The binder covers a patch of its target made of one face of a helix, the strands beside it and some neighboring loops. The target is an HTH crp-type domain-containing protein from Streptomyces, and the binder is a helical minibinder of 75 residues. Every structure and binding outcome here is a computational prediction, and none comes from an experiment.

The target sequence is: MTRIETVNKRTGEVNDFTVHSSASAAHGLWFRGGGFTTMGYAAHNALADANLSVSAYKLFHKMCALQNRKDHGLVLVESQTKFAEQVGMSQASVSRALKQLAAEGFIYPDGRNWRIRPDFVFNGNGVAQGQAVQGIPAGTPDPYAGERADLRVVDGGDEGRDGDQA

The starting binder is: SEEEYEELKKDFEELAEIVKNGGFTPEVRKKLKELLDRAENILDDAAKNGSMSYSIMVKFYKLELKIYDILEENQ

A model of the two together, with the target as the first chain:
Amino acid sequence: MTRIETVNKRTGEVNDFTVHSSASAAHGLWFRGGGFTTMGYAAHNALADANLSVSAYKLFHKMCALQNRKDHGLVLVESQTKFAEQVGMSQASVSRALKQLAAEGFIYPDGRNWRIRPDFVFNGNGVAQGQAVQGIPAGTPDPYAGERADLRVVDGGDEGRDGDQA
Amino acid sequence: SEEEYEELKKDFEELAEIVKNGGFTPEVRKKLKELLDRAENILDDAAKNGSMSYSIMVKFYKLELKIYDILEENQ
């Protein structure tokens, strides 16, 4: 065994691994279900600060789990109906949640499919990640672009309306 | 295009002002849904021909979210 990726999904810590001799084998992490993806500290903070609806947070995690293992970051959407079934949400909730995630820059469209922003969440190695980052469209919002002043609260100072499952 | 966004935004702002003043009627609801359809059609056309920058697409996403908010609030 020569290369293992590890991540604590709650903290987002990513440990680099190298090929090891028998004396210092890297710590291998195993996760229930066999697969995992990495998420950086910046992504965790940006998601927590984004004030998304409950459904948007749910959808983001579902999309992370649905990432293509070969075309890293890609989330296939054959139809809105089938995608809604896959994630266990109504079509209306999916449509609204996708717009929220895209408007904040956590995902971006790739034709009829979606991609998760690879410098926040990625399920491949660093070489593949470097290539994927070059594919982020110019003008994609950066949800970690600095200060989250009070603008995260609402337009005009109202409480957020993140109760689409109220 | 950005011109299409500004036209849609103007039409939305007129409807939003009516709603702010208590005029949320079935006709206003219908017009808001028509704005959503216009935005989706513009976005679909842009995806086919690659003619729109992503920054403009984000403006459409945000406008659609405002429309959804009004429709949800006044159900």

At the start, the binder's third helix supplies most of the interface, from Tyr54, against the target's strand and loop residues, to Asp69, paired with Arg96 on the target's helix. Each design adds mutations to the incumbent, meaning the best design so far. Mutations always refer to the binder.

Would K62P+E72D be expected to help or hurt the interaction with the target?

Hurt, so the starting design stays. In the binder's third helix, Lys62 rests against target Ala103, while Glu72 only grazes target Arg96. The variant cannot be placed on the target with confidence. Proline lacks the backbone NH that a helix needs for hydrogen bonding, making it the likelier culprit, though the mutations are not tested separately.

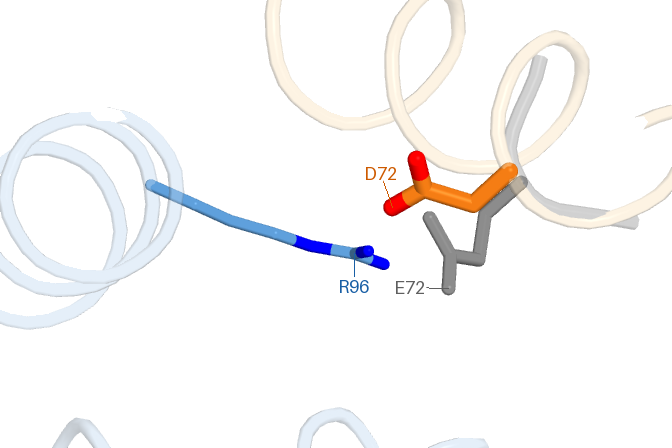
E72D is overlaid on the earlier pose, with the old side chain gray, the new one orange and target Arg96 blue. Each close-up shows one of several predicted models, with close polar atoms joined by dashes; the text follows the consensus of the predictions, so the two can differ.

Is a colleague right to think that E40D is predicted to bind more poorly than the incumbent?

No, it is predicted to bind more strongly, and E40D is carried forward. Both glutamate and aspartate reach from the binder's second helix to form a salt bridge with target Lys99. Elsewhere, binder Tyr61 gains contact with target Ala103, and binder Tyr54 loses target Pro137. The shorter acid may hold the same charge pair with less flexibility, or seat the binder a little differently.

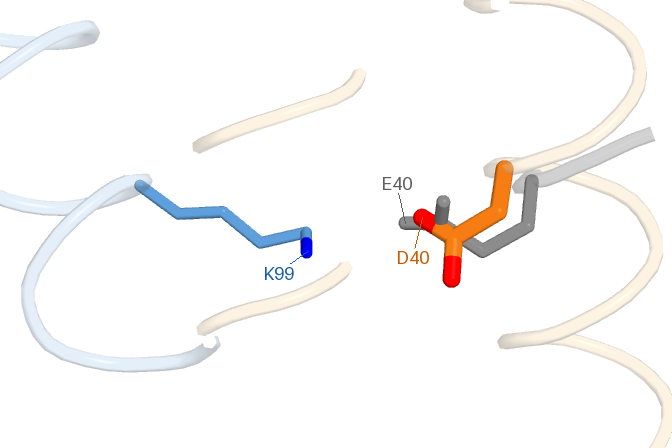
E40D is shown with target Lys99.

In deciding which designs to keep, should we expect D69K to bind worse than the incumbent?

Yes, it is predicted to be worse, and Asp69 stays. This third-helix aspartate forms a salt bridge with target Arg96, whereas lysine finds no lasting partner. Binder Tyr61 also loses target Ala103. Reversing the charge probably trades attraction to the arginine for repulsion.

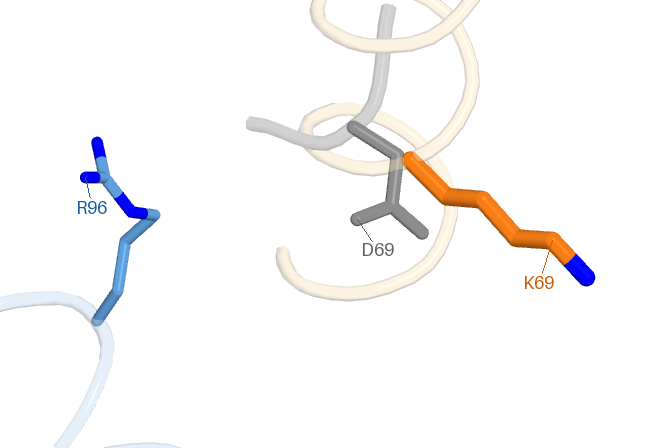
D69K is shown with target Arg96.

Does E64M+D69T hurt or help predicted binding?

It hurts greatly, and the incumbent stands. Binder Glu64 lies along target Lys99 and pairs with its charge, while binder Asp69 pairs with target Arg96. Neither methionine nor threonine can make a salt bridge, and no reliable bound arrangement emerges. Removing both acids from the third helix plausibly leaves this basic surface poorly matched.

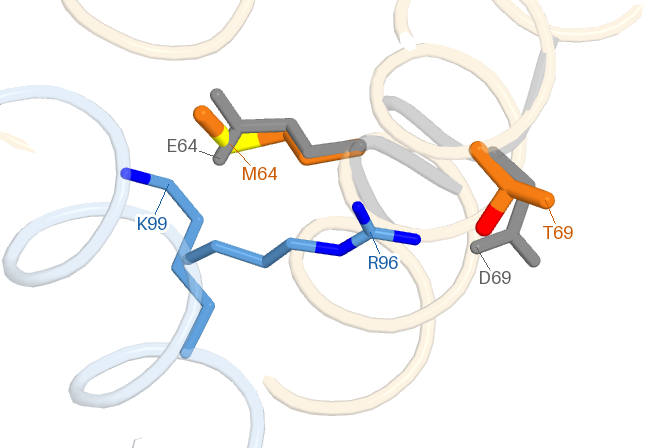
E64M+D69T is overlaid on the earlier pose beside target Arg96 and Lys99.

Does K48E+Y68F retain less predicted affinity than the incumbent?

No, it is predicted to hold more, and both mutations are kept. Lys48, in the binder's second helix, has no steady contact, while glutamate there brushes target Gly111 and Arg112. In the third helix, Phe68 still lies against target Arg96 but gives up the tyrosine's hydrogen bond to target Ser95, which appears dispensable. A better charge match near target Arg112 may contribute, but neither mutation can be credited alone.

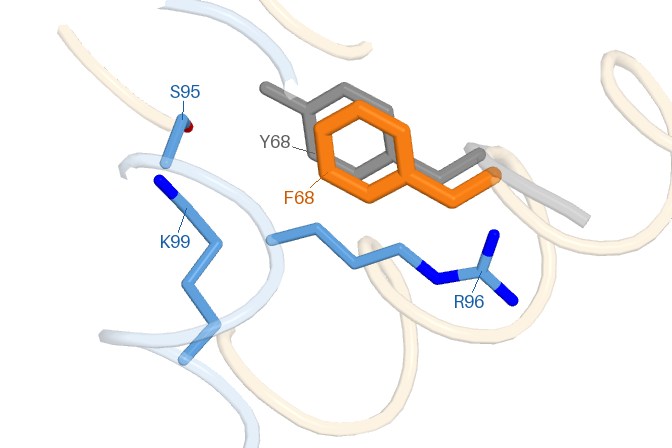
Y68F is shown with target Ser95, Arg96 and Lys99.

Is Y61D+E64T modelled as worse at binding than the incumbent?

Yes, far worse, and it is dropped. Tyr61, midway along the binder's third helix, nestles against target Lys99, Ala102, Ala103 and Trp114. Aspartate is small and charged, a poor match for that largely nonpolar surface, and threonine cannot replace the salt bridge from binder Glu64. Either loss could explain why the variant has no dependable placement.

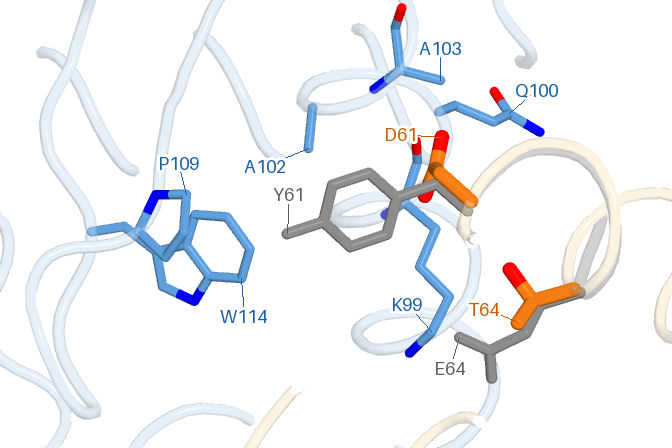
Y61D+E64T is overlaid on the earlier pose near target Lys99, Ala102, Ala103 and Trp114.

Would Y61R+D69E help or hurt the modelled interaction?

Hurt, by a wide margin, so the incumbent remains. The binder keeps an acid at position 69, previously paired with target Arg96, but exchanges the Tyr61 ring for a positive side chain beside target Lys99. Lost packing and charge repulsion are reasonable suspects, although there is no trustworthy complex to inspect.

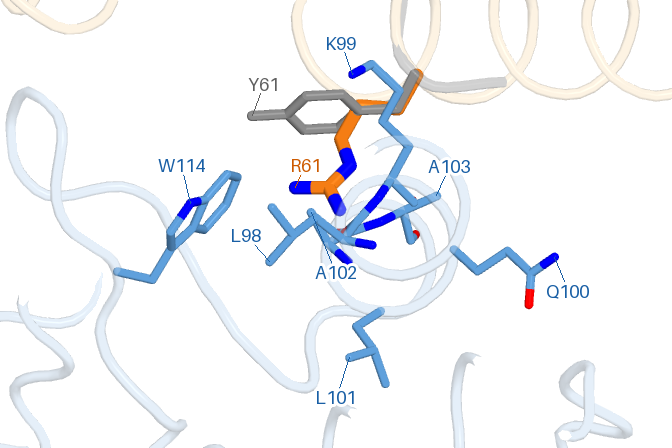
Y61R is overlaid on the earlier pose near target Lys99, Ala102, Ala103 and Trp114.

Is it true, as a colleague thinks, that Y61F+F68Y has poorer predicted binding than the incumbent?

Yes, much poorer, and neither mutation is kept. Binder Phe61 still meets target Lys99, Ala102 and Ala103, but no longer Trp114. Binder Tyr68 recovers its hydrogen bond to target Ser95, and binder Tyr54 regains target Pro137. The hydroxyl at position 61 may matter for reaching the tryptophan, but position 68 changes too, and these modest contact shifts do not fully explain so large a drop.

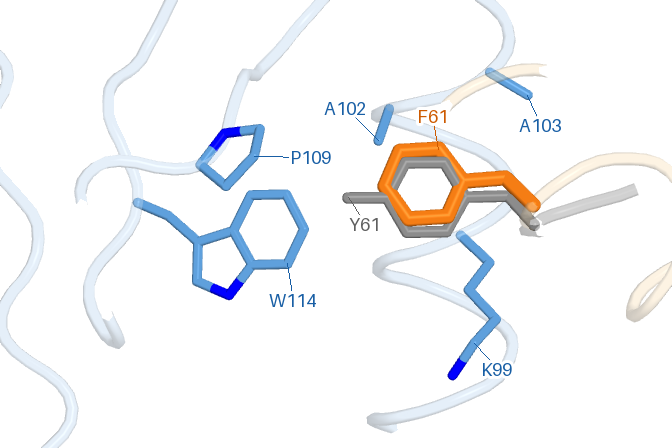
Y61F is shown with target Lys99, Ala102, Ala103 and Trp114.

Should D40W+F68Y be expected to bind worse than the incumbent?

Yes, far worse in the prediction, and it is set aside. Binder Asp40 pairs with target Lys99, and binder Phe68 leans on target Arg96. Where the variant sits is uncertain. Tryptophan removes a charge and adds considerable bulk, which probably disrupts the pairing site, though the return to Tyr68 may share the blame.

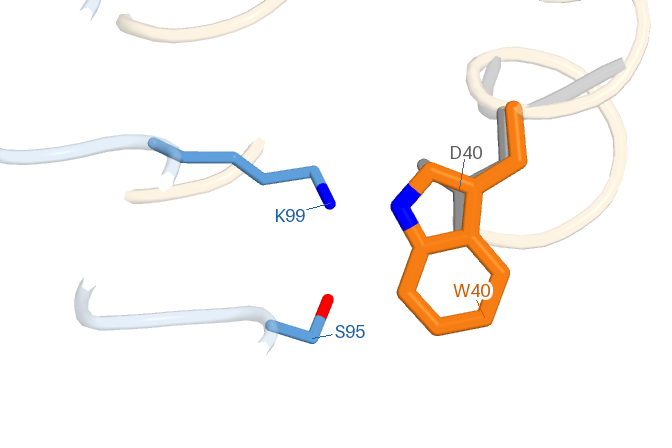
D40W is overlaid on the earlier pose beside target Ser95 and Lys99.

Does D40E+E48R hurt or help computed binding?

It hurts badly, and the incumbent holds. Binder Glu40 preserves the salt bridge to target Lys99, but undoes the earlier favorable shortening. Binder Arg48 loses the glutamate's light touch on target Gly111 and Arg112, and may be repelled by that arginine. Both second-helix mutations could contribute.

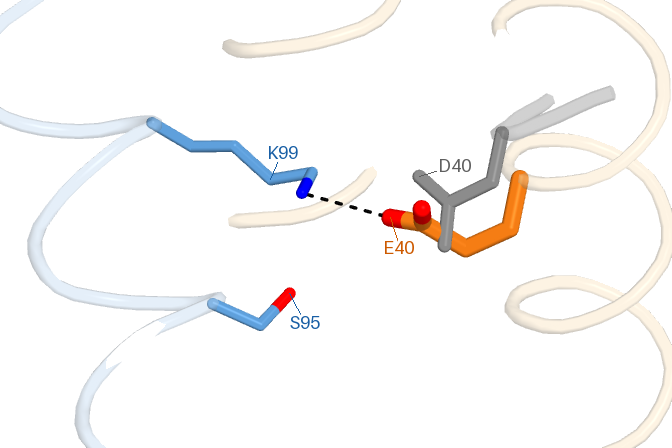
D40E is shown with target Ser95 and Lys99.

Does A47F+Y54W retain less computed affinity than the incumbent?

Yes, much less, so it is not kept. In the binder's second helix, Ala47 touches target Gly111, whereas Phe47 reaches Pro109 and Trp114. The incumbent's Tyr54 lies against target Tyr108, Pro109 and the loop from Gly139 to Pro141, and hydrogen bonds to the backbone of Ala102 and Ile107. Trp54 hydrogen bonds to target Thr140 instead, and its packing shifts toward Ala102, Trp114 and Pro137. Target Ala103 now meets binder Lys62 in place of Tyr61. The two larger rings may push the binder out of its preferred seat, despite their new contacts.

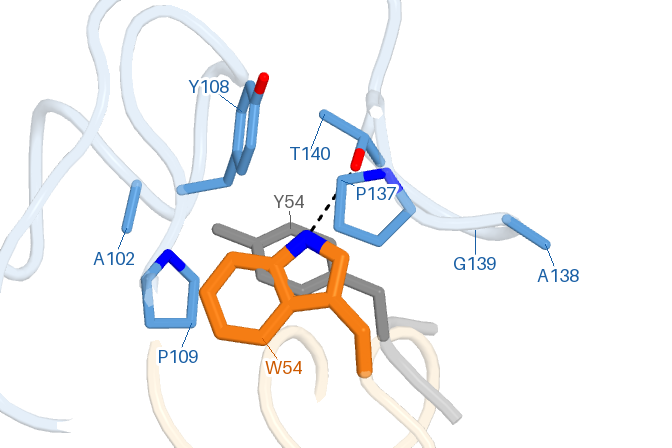
Y54W is shown with target Ala102, Tyr108, Pro109, Pro137 and Thr140.

Is D40E+Y61I predicted to be worse at binding than the incumbent?

Yes, far worse, and the incumbent is unchanged. No convincing complex is obtained. The longer acid facing target Lys99 is already disfavored, and branched isoleucine probably cannot span the target surface from Lys99 to Trp114 as binder Tyr61 does. Their shares of the loss are unknown.

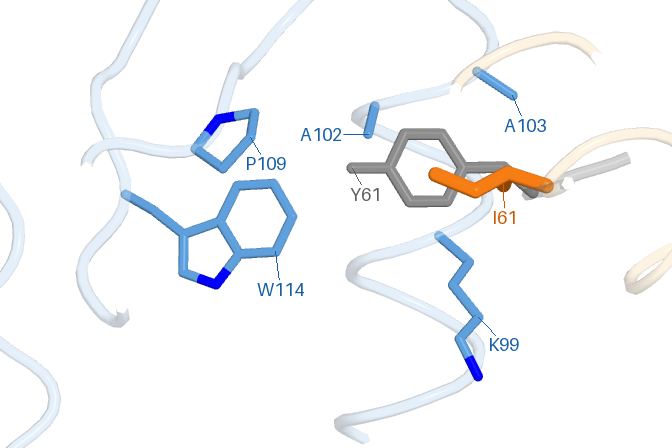
Y61I is shown with target Lys99, Ala102, Ala103 and Trp114.

Would Y54K+E64I help or hurt the predicted interaction?

Hurt, severely, and it is discarded. Lysine puts a charge where binder Tyr54 lies among the target's Tyr108, Pro109 and Pro141 rings, while isoleucine removes the acid that pairs with target Lys99. Both look like chemical mismatches, though the variant's position is too uncertain to confirm this.

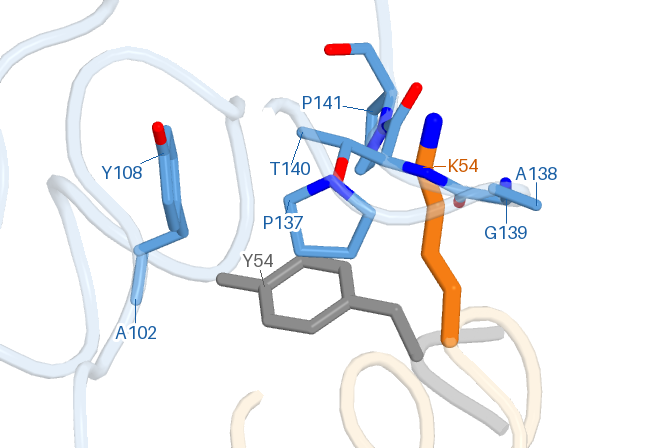
Y54K is overlaid on the earlier pose near target Tyr108, Thr140 and Pro141.

A colleague expects D40E+Y54E to bind more poorly than the incumbent; do the predictions agree?

Yes, they put it far behind, and it goes no further. The variant finds no well-defined seat. Besides lengthening the acid opposite target Lys99, it replaces the Tyr54 ring with a carboxylate, probably costly to bury against target Tyr108 and Pro109.

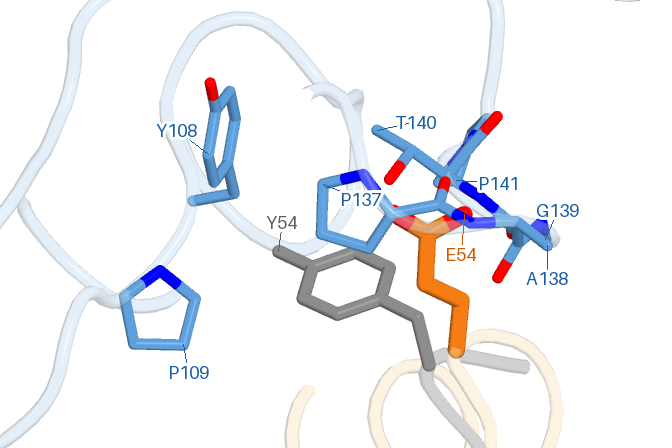
Y54E is overlaid on the earlier pose near target Tyr108, Pro109 and Pro141.

When choosing what to keep, should we expect E64L+L65M to bind worse than the incumbent?

Yes, it is expected to be much worse, so we keep the incumbent. Binder Glu64 pairs with target Lys99, and its neighbor Leu65 presses against target Lys99 and Gln100. The new contacts cannot be read reliably. Methionine preserves the nonpolar character of position 65, so the lost salt bridge is the more likely cause.

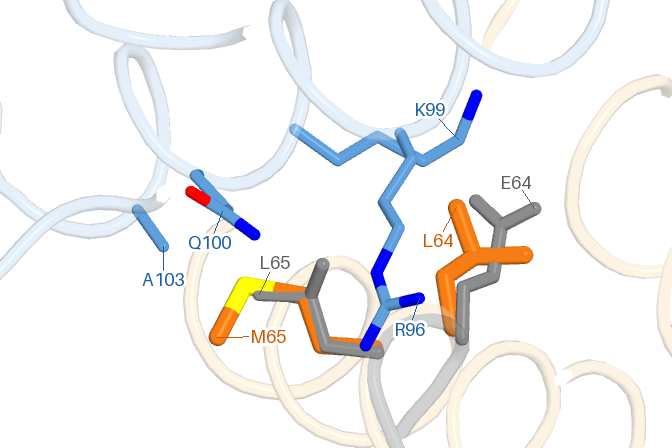
E64L+L65M is overlaid on the earlier pose beside target Lys99 and Gln100.

Does S55A+E64H hurt or help modelled binding?

It hurts a great deal, and neither mutation survives. Ser55, in the binder's third helix, only skims target Gly139. Histidine, mostly uncharged at neutral pH, cannot reproduce the pairing of binder Glu64 with target Lys99. Suspicion again falls on position 64, without a confident structure to support it.

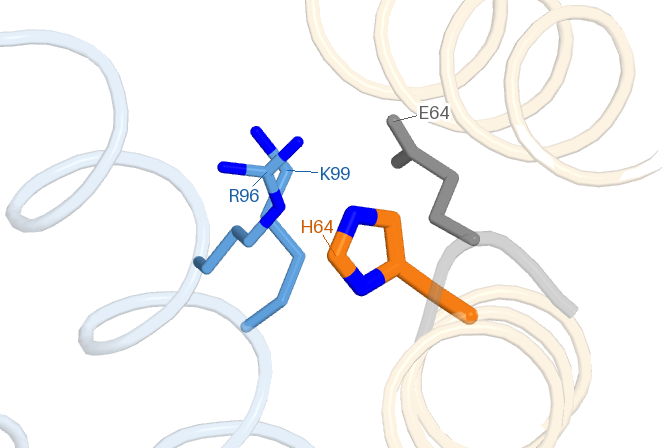
E64H is shown with target Arg96 and Lys99.

Does K20R+Y54M retain less predicted affinity than the incumbent?

No, it is predicted to hold far more, and it becomes the incumbent. Position 20, in the binder's first helix, makes no steady target contact as lysine or arginine. Binder Met54 keeps target Tyr108, Pro109, Gly139 and Thr140, exchanges Pro141 for Pro137, and gives up the tyrosine's hydrogen bonds to the target backbone. A flexible, nonpolar chain may fit this surface better than a rigid ring or a charge. That makes Y54M the likelier contributor, but no design isolates it.

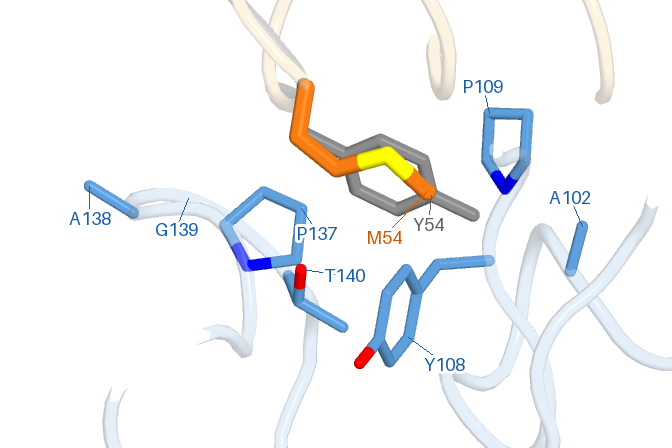
Y54M is shown with target Tyr108, Pro109, Pro137, Gly139 and Thr140.

Is F24Y computed to be worse at binding than the incumbent?

No, it is predicted to be about equivalent, and the incumbent stays. Position 24 lies in a binder loop, where neither ring makes lasting contact with the target, so the added hydroxyl presumably has little to act on.

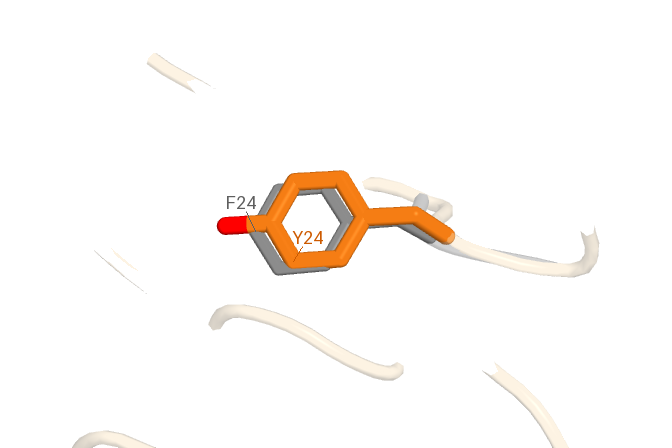
F24Y is shown with no target residue close enough to be drawn.

The best design overall carries K20R+E40D+K48E+Y54M+Y68F. It has a confidently modelled interface and is predicted to bind far better than the start.

Its sequence is: SEEEYEELKKDFEELAEIVRNGGFTPEVRKKLKELLDRADNILDDAAENGSMSMSIMVKFYKLELKIFDILEENQ

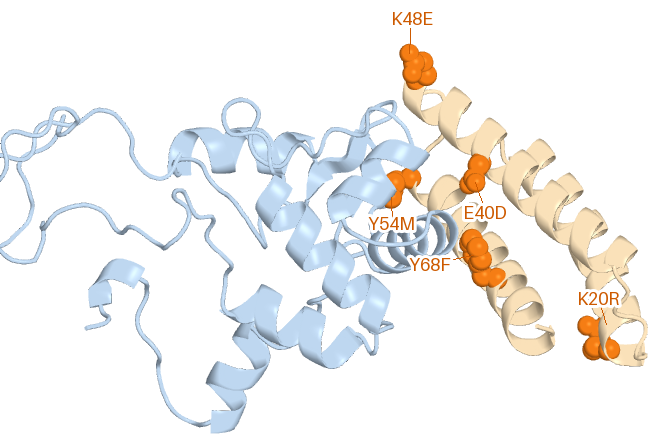
The whole final complex shows the target in pale blue, the binder in pale orange and the side chains that differ from the start as orange spheres.

Against this target, the predictions favor acids facing the basic helix. Target Lys99 pairs with binder Asp40, preferred over glutamate, and with Glu64. Every design replacing Glu64 fares far worse, although each has a second mutation. Target Arg96 meets binder Phe68 and, in the final complex, forms its salt bridge with Glu72 rather than Asp69. Binder Glu48 may suit the edge near target Arg112.

The predictions also favor closely fitted nonpolar packing. Binder Tyr61 spans the target's helix and Trp114, with Leu65 against target Lys99 and Gln100. Flexible Met54 lies between the target's strand and loop, supported by binder Met57 on target Pro109, Val58 on target Pro141 and small Ala47 on target Gly111.

The predictions argue against lysine at binder position 69. On the less certain evidence of paired mutations, they also discourage proline within the third helix, replacing Tyr61 or Glu64, a charge at 54, arginine at 48, and added bulk at 40, 47 or 54.